A tryptophan on a loop, flanked by two acidic residues, is the most distinctive feature of this site on a C2 domain-containing protein from the legume family, Fabaceae. Beside it, the target's strands display valines, a proline and several arginines.

The target sequence is: MGESSGTSLEITVISCENLRVTEDPYVVVRAESLNCFTTKMAKDSGSNNSSLFSWNEKAMLKLPVHARSITFEVQCNRFKAVRPVGVARVAVSDFLAGGPPGNSVHVSSCRLRDWEGKDNGVIRFAVRVVPP

The starting binder, a helical miniprotein of 76 residues, is: SLEEKAEKVLEKAKKLAEKYPELKKLVKEEKAKFLASLEPKNLTKDEIEWRIWFHSNQLRYLKMMEILRIRRKENQ

Predicted structure:
């Protein structure tokens, strides 16, 4: 038998609150591999005091055997040589701890930080570890 | 150390630009952003660690996209 397979994750990119952007944002989800998932752009549906961008987009992402983190990179314009407006780095151990994979969905939030390390929004997402 | 980690980012950038000529401009830009990000004198350890990780991650992303581009061309 060849090498072990990686873990498959069902990731839902739900929304982002209080994100400061100049253009409609989208999210790129990466698992330390060539595989990634990119959402459509979203419009601000928030109030005068806070922004809310909602995607509610789901995808399957294969997690390499030795991957330690998943990243959510929020971006605005792919044609500019620009940094992401915010990045969330989520440790794989945060959703693999506590037992075997199953049908339970882990909903979580994580701070987005810009290149300086300053807060720029909070991303809300869900992860389900898909049984082999 | 943080200095050693920062030097590893610069070495990664150098090697990436040497190995993948199509990335030279983008890598040069990312290296410049990285160096500028470390110029302030009052950065906390957490801020420095984040900036090191952030730019290392951006270089990794550039590498991954170039590898994908090459693989698509080879499969034509």
């Amino acid at each position: 038998m060849g090498e072990s397979s990686g873990t498959s994750l069902e990731i839902t990119v739900i929304s982002c609150e209080n994100l400061r952007v100049t253009e409609d944002p989208y999210v790129v989800v990466r698992a330390e591999s060539l595989n990634c998932f990119t959402t459509k752009m979203a419009k601000d549906s928030g109030s005068n005091n806070s922004s809310l961008f909602s995607w509610n987009e789901k995808a399957m992402l294969k997690l390499p055997v030795h991957a330690r983190s998943i990243t959510f990179e929020v971006q605005c314009n792919r044609f500019k040589a620009v940094r992401p407006v915010g990045v969330a780095r989520v440790a794989v151990s945060d959703f693999l701890a506590g037992g075997p994979p199953g049908n339970s969905v882990h909903v979580s939030s994580c701070r987005l930080r810009d290149w300086e390390g300053k807060d720029n929004g909070v991303i809300r997402f869900a992860v389900r570890v898909v049984p082999p | 150390s943080l200095e050693e980690k920062a030097e590893k980012v610069l070495e990664k950038a150098k090697k990436l630009a040497e190995k993948y000529p199509e990335l030279k401009k983008l890598v040069k830009e990312e290296k410049a952003k990285f160096l500028a990000s470390l110029e302030p004198k009052n950065l906390t350890k957490d801020e420095i660690e984040w900036r090191i990780w952030f730019h290392s991650n951006q270089l990794r992303y550039l590498k991954m996209m170039e590898i994908l581009r090459i693989r698509r061309k080879e499969n034509q």

Every structure and effect described here comes from a computational model, so each is plausible but untested by experiment. The binder meets the target mainly through its third helix, with help from the second. Each step mutates the parent sequence, meaning the best design so far, and is judged against it.

Q: What happens when the binder receives K33P and F54P?

A: Predicted binding is much weaker, and the model finds no reliable pose. In the parent, K33 on helix 2 lies against target R83, while F54 on helix 3 covers target R83, P84, V87 and W115. Proline lacks the backbone NH that a helix needs, so either mutation could distort the binder.

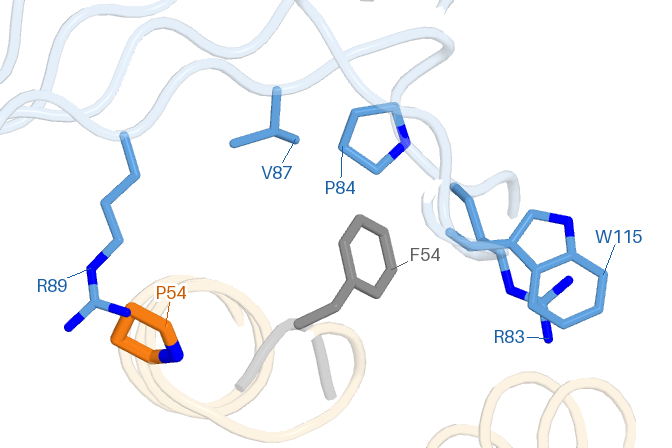
F54P laid onto the parent's pose near R83, P84, V87 and W115, with the old side chain gray, the new one orange and target residues blue. The close-ups each come from a single predicted structure, whose polar contacts are dashed; a bond that most other predictions lack is treated as absent in the text.

Q: How about K33R together with R51A?

A: The calculation strongly disfavors the pair, and the binder's placement becomes uncertain. K33R keeps a positive charge beside target R83. R51A removes a helix 3 side chain that rests on target E116 and hydrogen bonds to its backbone. That looks like the greater loss, though this step cannot separate them.

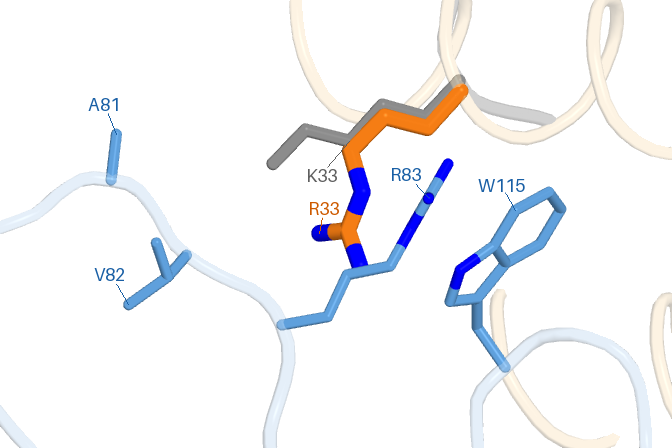
K33R overlaid on the parent's pose, near target V82, R83 and W115.

Q: What does F54T do alone?

A: It is predicted to be harmful, with no dependable pose. Threonine is small, polar and a poor helix former, and it probably cannot cover the surface from target P84 to W115 as the phenyl ring does.

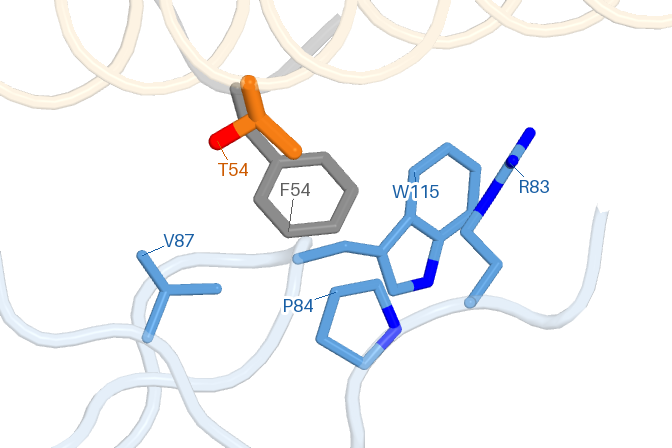
F54T with target R83, P84, V87 and W115.

Q: And R51A by itself?

A: Predicted binding is far weaker, again without a trustworthy pose. This mutation is therefore enough to produce a loss like that of the earlier pair. Alanine presumably lacks the reach to engage the target loop at E116.

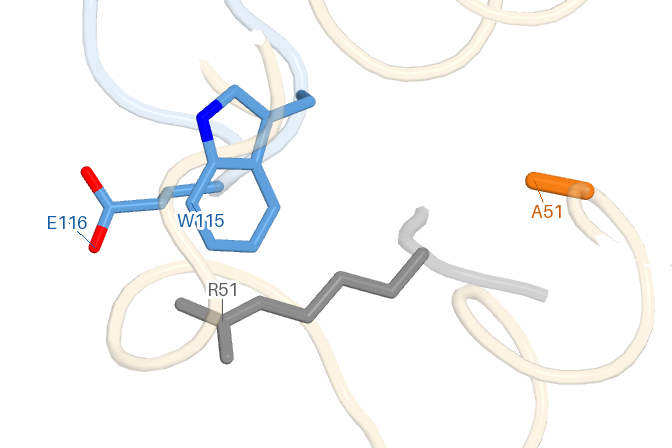
R51A overlaid on the parent's pose, beside target W115 and E116.

Q: Further along helix 3, what comes of Y61V?

A: The calculation strongly favors it, and V61 enters the parent sequence. Both tyrosine and valine lie against target R30, so the contacts do not explain the gain. Perhaps the smaller side chain lets the helix settle more comfortably.

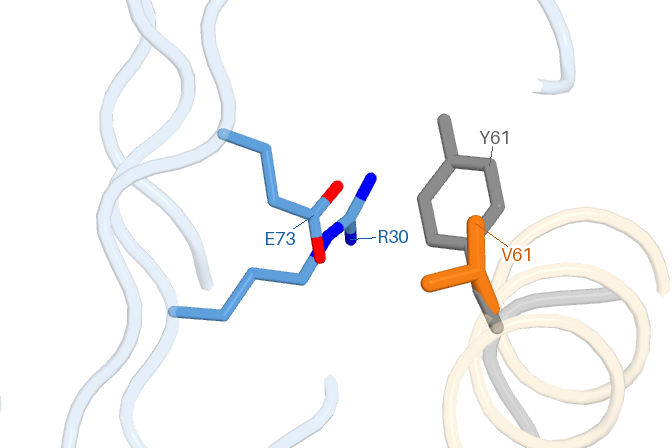
Y61V with target R30 and E73.

Q: What follows from E30P with M64L?

A: The pair is predicted to be very harmful, leaving no clear pose. Binder E30 has no steady target partner, but a proline there could disrupt helix 2. M64L puts a branched side chain where flexible methionine meets target E32, S33 and L34. Either might be responsible.

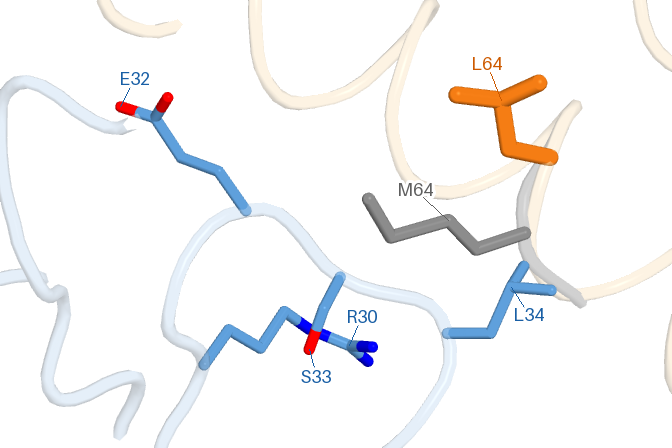
M64L overlaid on the parent's pose, near target E32, S33 and L34.

Q: Suppose we combine K33R, W53F and M65R?

A: Predicted binding is stronger, and all three are carried forward. On helix 3, F53 keeps the tryptophan's contacts with target T71, V87 and R89, while neighboring F54 gains one with target D114. R33 remains near the like charge of target R83, and R65, replacing a methionine without a steady partner, approaches target R30. Neither pairing looks attractive, so the smaller ring may be what helps, but no mutation is isolated here.

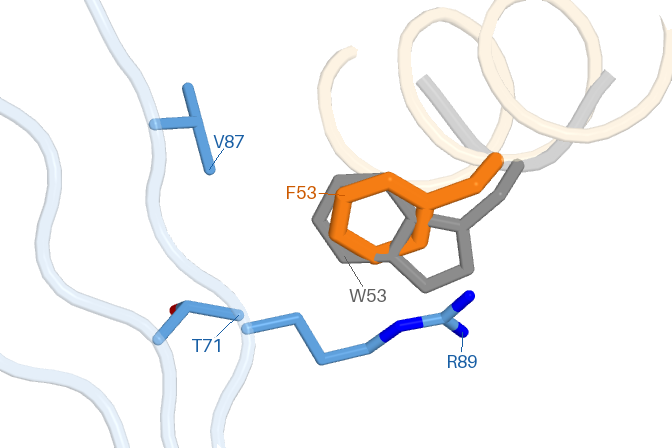
W53F with target T71, V87 and R89.

Q: What is the effect of Q58F?

A: It is disfavored by the calculation. The glutamine on helix 3 only grazes target V82, R83 and P84, whereas phenylalanine presses against them, and binder E30 gains a salt bridge with R83. These apparent improvements do not explain the result, and they show that added contact is no guarantee.

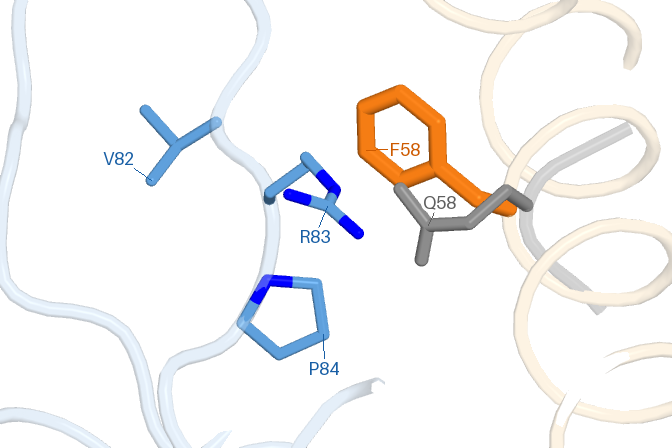
Q58F with target V82, R83 and P84.

Q: What if we add a hydroxyl group, with F53Y?

A: Predicted binding becomes much weaker. Tyrosine keeps the contact with target R89 but loses T71 and V87, and binder F54 loses target D114. Since the larger tryptophan fits here, size alone is an unlikely cause. More probably, a polar tip suits this partly nonpolar spot poorly and displaces the ring.

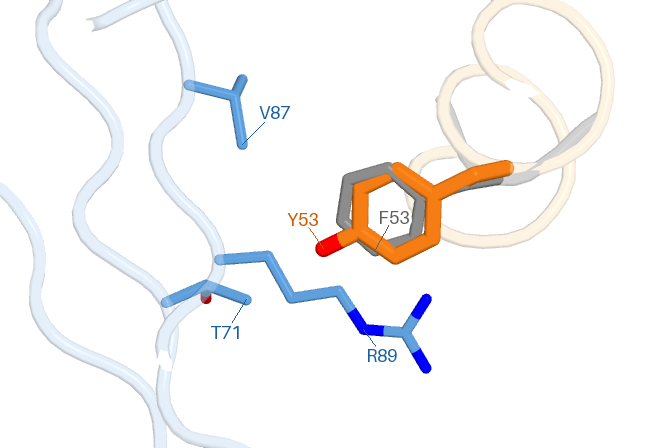
F53Y with target T71, V87 and R89.

Q: How do R33E and W50F fare together?

A: They are predicted to be very harmful. Binder E33 replaces a like-charge pairing with a salt bridge to target R83, and binder E30 forms one too. On helix 3, however, F50 keeps target R113 and G117 but loses V87 and the hydrogen bond to the D114 backbone, for which it has no ring NH. Binder L68 also leaves target L34. The loss of tryptophan plausibly outweighs the better charge matching, although neither mutation is tested alone.

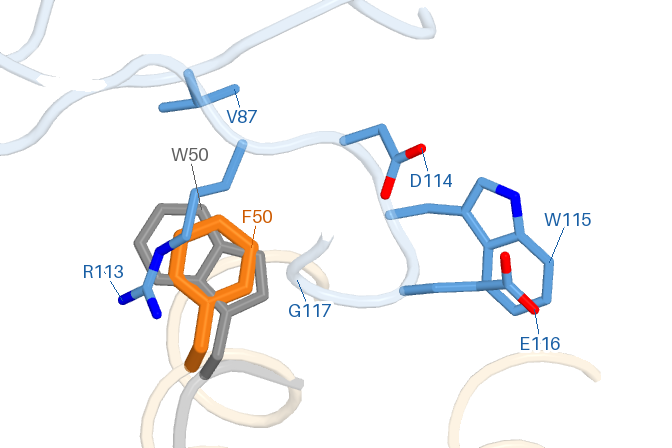
W50F with target V87, R113, D114 and G117.

Q: What about R33Y, R51Y and L68F?

A: The calculation strongly disfavors this set and offers no firm pose. Aromatic rings replace the binder's arginines near target R83 and E116, and its leucine against target L34. Given R51A, losing R51 is a reasonable suspect, but the others may contribute.

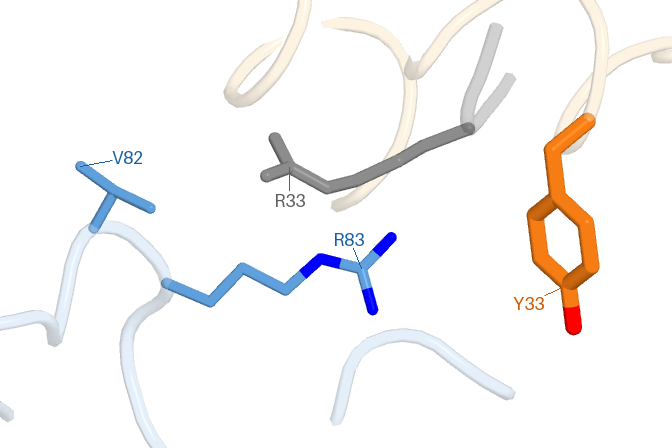
R33Y overlaid on the parent's pose, beside target V82 and R83.

Q: Where do W50D, Q58I and I67Y take us?

A: Predicted binding is far weaker, and the model cannot place the binder reliably. W50D swaps the broad ring over target V87 and R113 for a short acid near the acidic D114 loop, which seems the likeliest problem. Q58I adds branching near target P84 and I67Y adds bulk at target L34, with unknown individual effects.

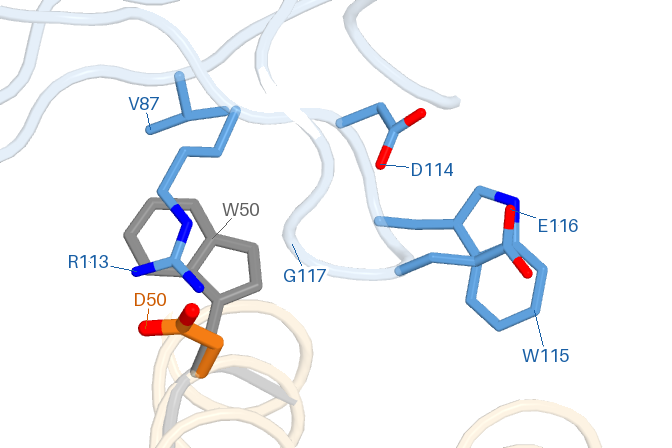
W50D overlaid on the parent's pose, near target V87, R113, D114 and G117.

Q: What results from F54W, V61Y and L68I?

A: The combination is predicted to be harmful. W54 retains target P84, V87, D114 and W115 but loses R83, and I68 only brushes target L34, where leucine sat snugly. Y61 still meets target R30, yet it reverses an earlier gain. That reversal could account for the decline, so we cannot conclude that position 54 rejects tryptophan.

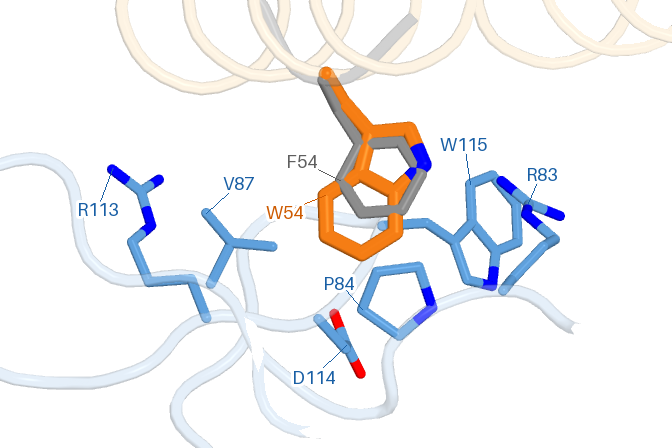
F54W with target R83, P84, V87, D114 and W115.

Q: And if the mutations are S37M, R51H and R65Y?

A: They are heavily disfavored, and no convincing pose emerges. S37M enlarges a small helix 2 residue that lies against target W115, R51H shortens the side chain reaching target E116, and R65Y removes a positive charge near target R30. Crowding or lost reach at the tryptophan loop could be the cause.

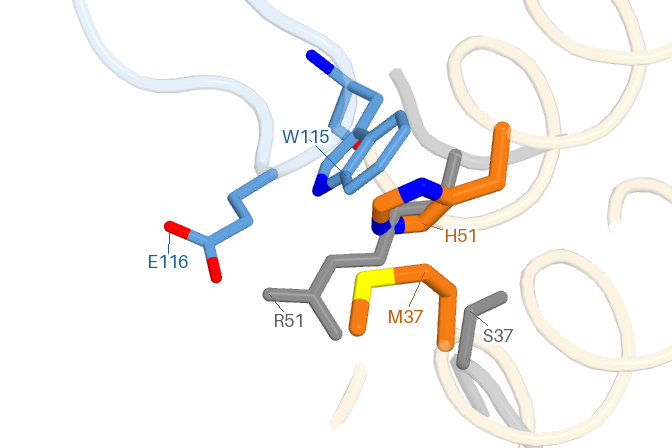
R51H and S37M with target W115 and E116.

Q: What do E47R, F53M and L68G do?

A: Predicted binding is much weaker, with the pose left in doubt. E47R reverses a charge that scarcely reaches target E116, which might seem useful. But F53M gives up the flat ring on target T71, V87 and R89, while L68G removes the side chain at target L34 and may loosen helix 3. Their shares cannot be separated.

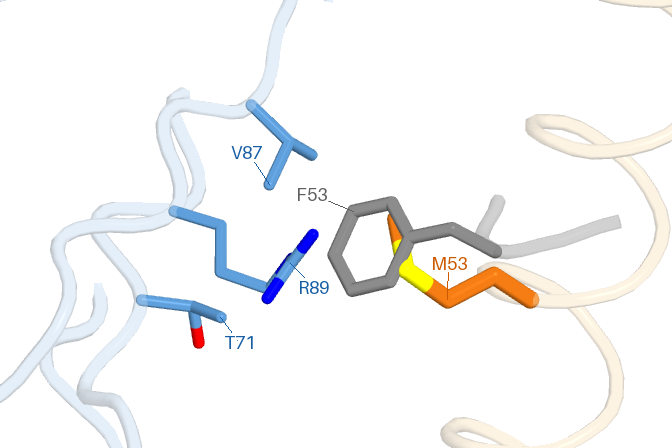
F53M with target T71, V87 and R89.

Q: What happens with two tyrosines, R51Y and F53Y?

A: The pair is predicted to be very harmful, and it yields no reliable pose. F53Y already fares badly alone at the target's V87 surface. R51Y also removes the arginine that engages target E116, and evidently provides no rescue.

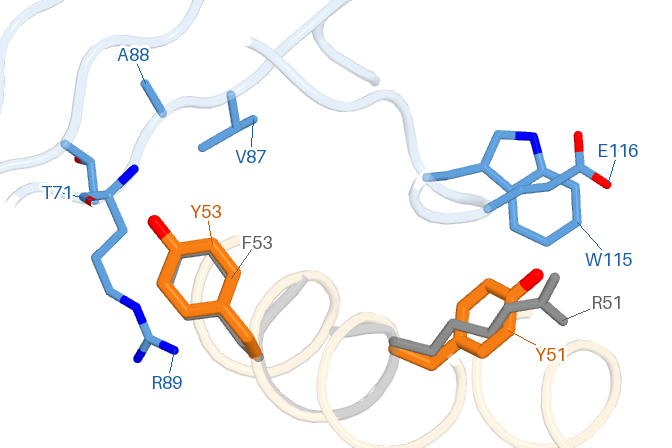
F53Y and R51Y overlaid on the parent's pose, near target T71, V87, R89 and E116.

Q: How does Q58F fare alongside M64A?

A: The calculation favors this pair, and both join the parent sequence. F58 lies on target V82 and P84, which glutamine only grazed, and A64 still meets target L34. Binder E30 gains a salt bridge with target R83, R33 settles against R83, and R51 gains contact with target W115. In exchange, the salt bridge from binder D46 to target R113, the hydrogen bond from R51 to E116, and V61's contact with target R30 disappear.

Q58F alone is disfavored in the same parent, so M64A makes the difference in this setting. Trimming the methionine may let the helix shift to accommodate the ring, although M64A is never tested alone.

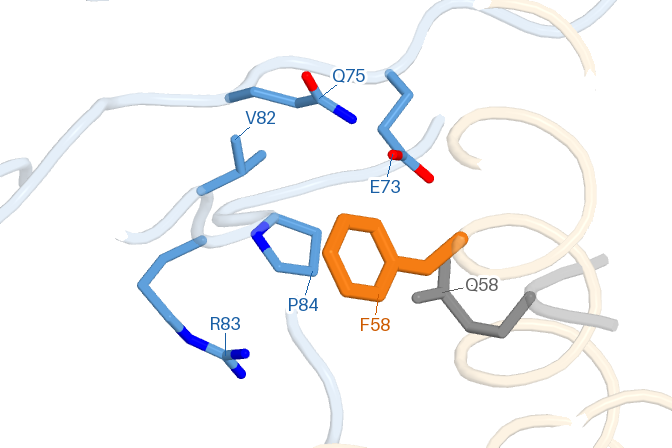
Q58F with target V82, R83 and P84.

Q: What does F58K do at that same position?

A: Predicted binding is far weaker. Lysine loses target P84 and only skims V82 and R83. The interactions that D46, R51 and V61 gave up in the previous step return, but the E30 salt bridge goes, as do R51's contact with target W115 and F54's with target G86. A positive charge is probably a poor match for a nonpolar patch bordered by R83.

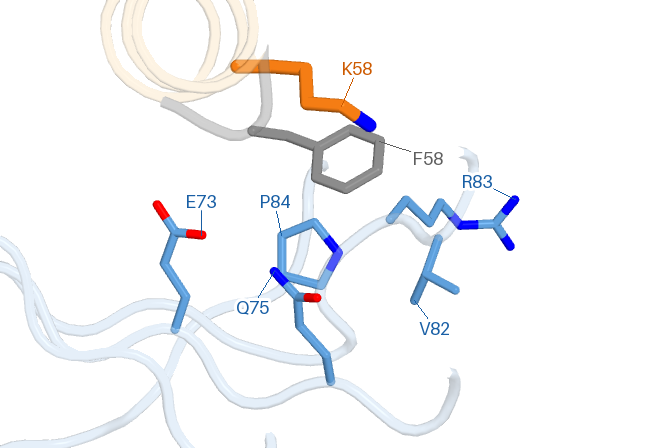
F58K with target V82, R83 and P84.

Q: And F54P on its own?

A: It is strongly disfavored, and the model settles on no pose. The parent's ring spans target P84, G86, V87, D114 and W115. Proline removes that cover and probably kinks helix 3 in the heart of the interface.

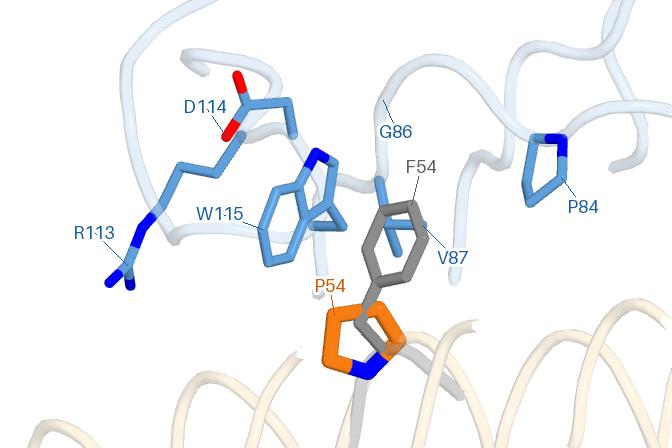
F54P overlaid on the parent's pose, near target P84, G86, V87, D114 and W115.

The best design overall carries K33R, W53F, Q58F, Y61V, M64A and M65R. Its predicted binding is much stronger than that of the starting binder, and its interface is modelled with confidence.

Its sequence is: SLEEKAEKVLEKAKKLAEKYPELKKLVKEEKARFLASLEPKNLTKDEIEWRIFFHSNFLRVLKAREILRIRRKENQ

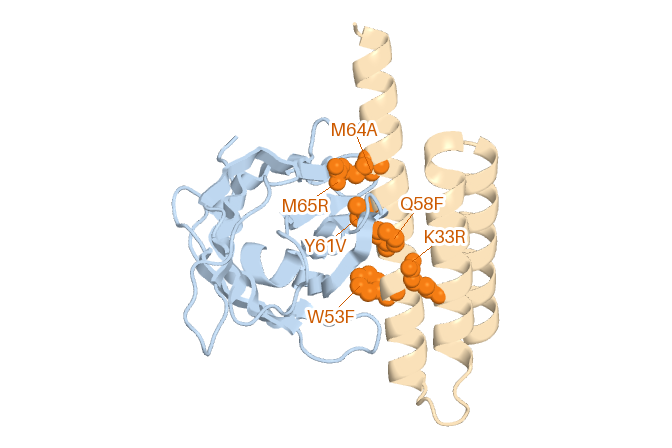
The final complex, with the target pale blue, the binder pale orange and the side chains that differ from the start as orange spheres.

So what does this target want? The predictions favor an aromatic core on helix 3. Binder W50 lies on target V87 and R113 and hydrogen bonds to the D114 backbone, F53 covers V87 and R89, and F54 spans the surface from P84 to W115. Beside them, the long R51 reaches target W115 and E116. A further phenylalanine at binder position 58 suits target V82 and P84 when paired with alanine at 64, and valine is preferred to tyrosine at 61.

Around this core, the model places binder S37 against target W115, N57 in a hydrogen bond with E73, E30 in a salt bridge with R83, and A64 and I67 against L34, though their separate contributions are unknown.

The predictions argue against proline or threonine at 54, alanine at 51, tyrosine at 53 and lysine at 58, and, less directly, against replacing W50. They favor well-fitted rings with compact residues further along the helix, and an extra salt bridge does not reliably make up for losing that fit.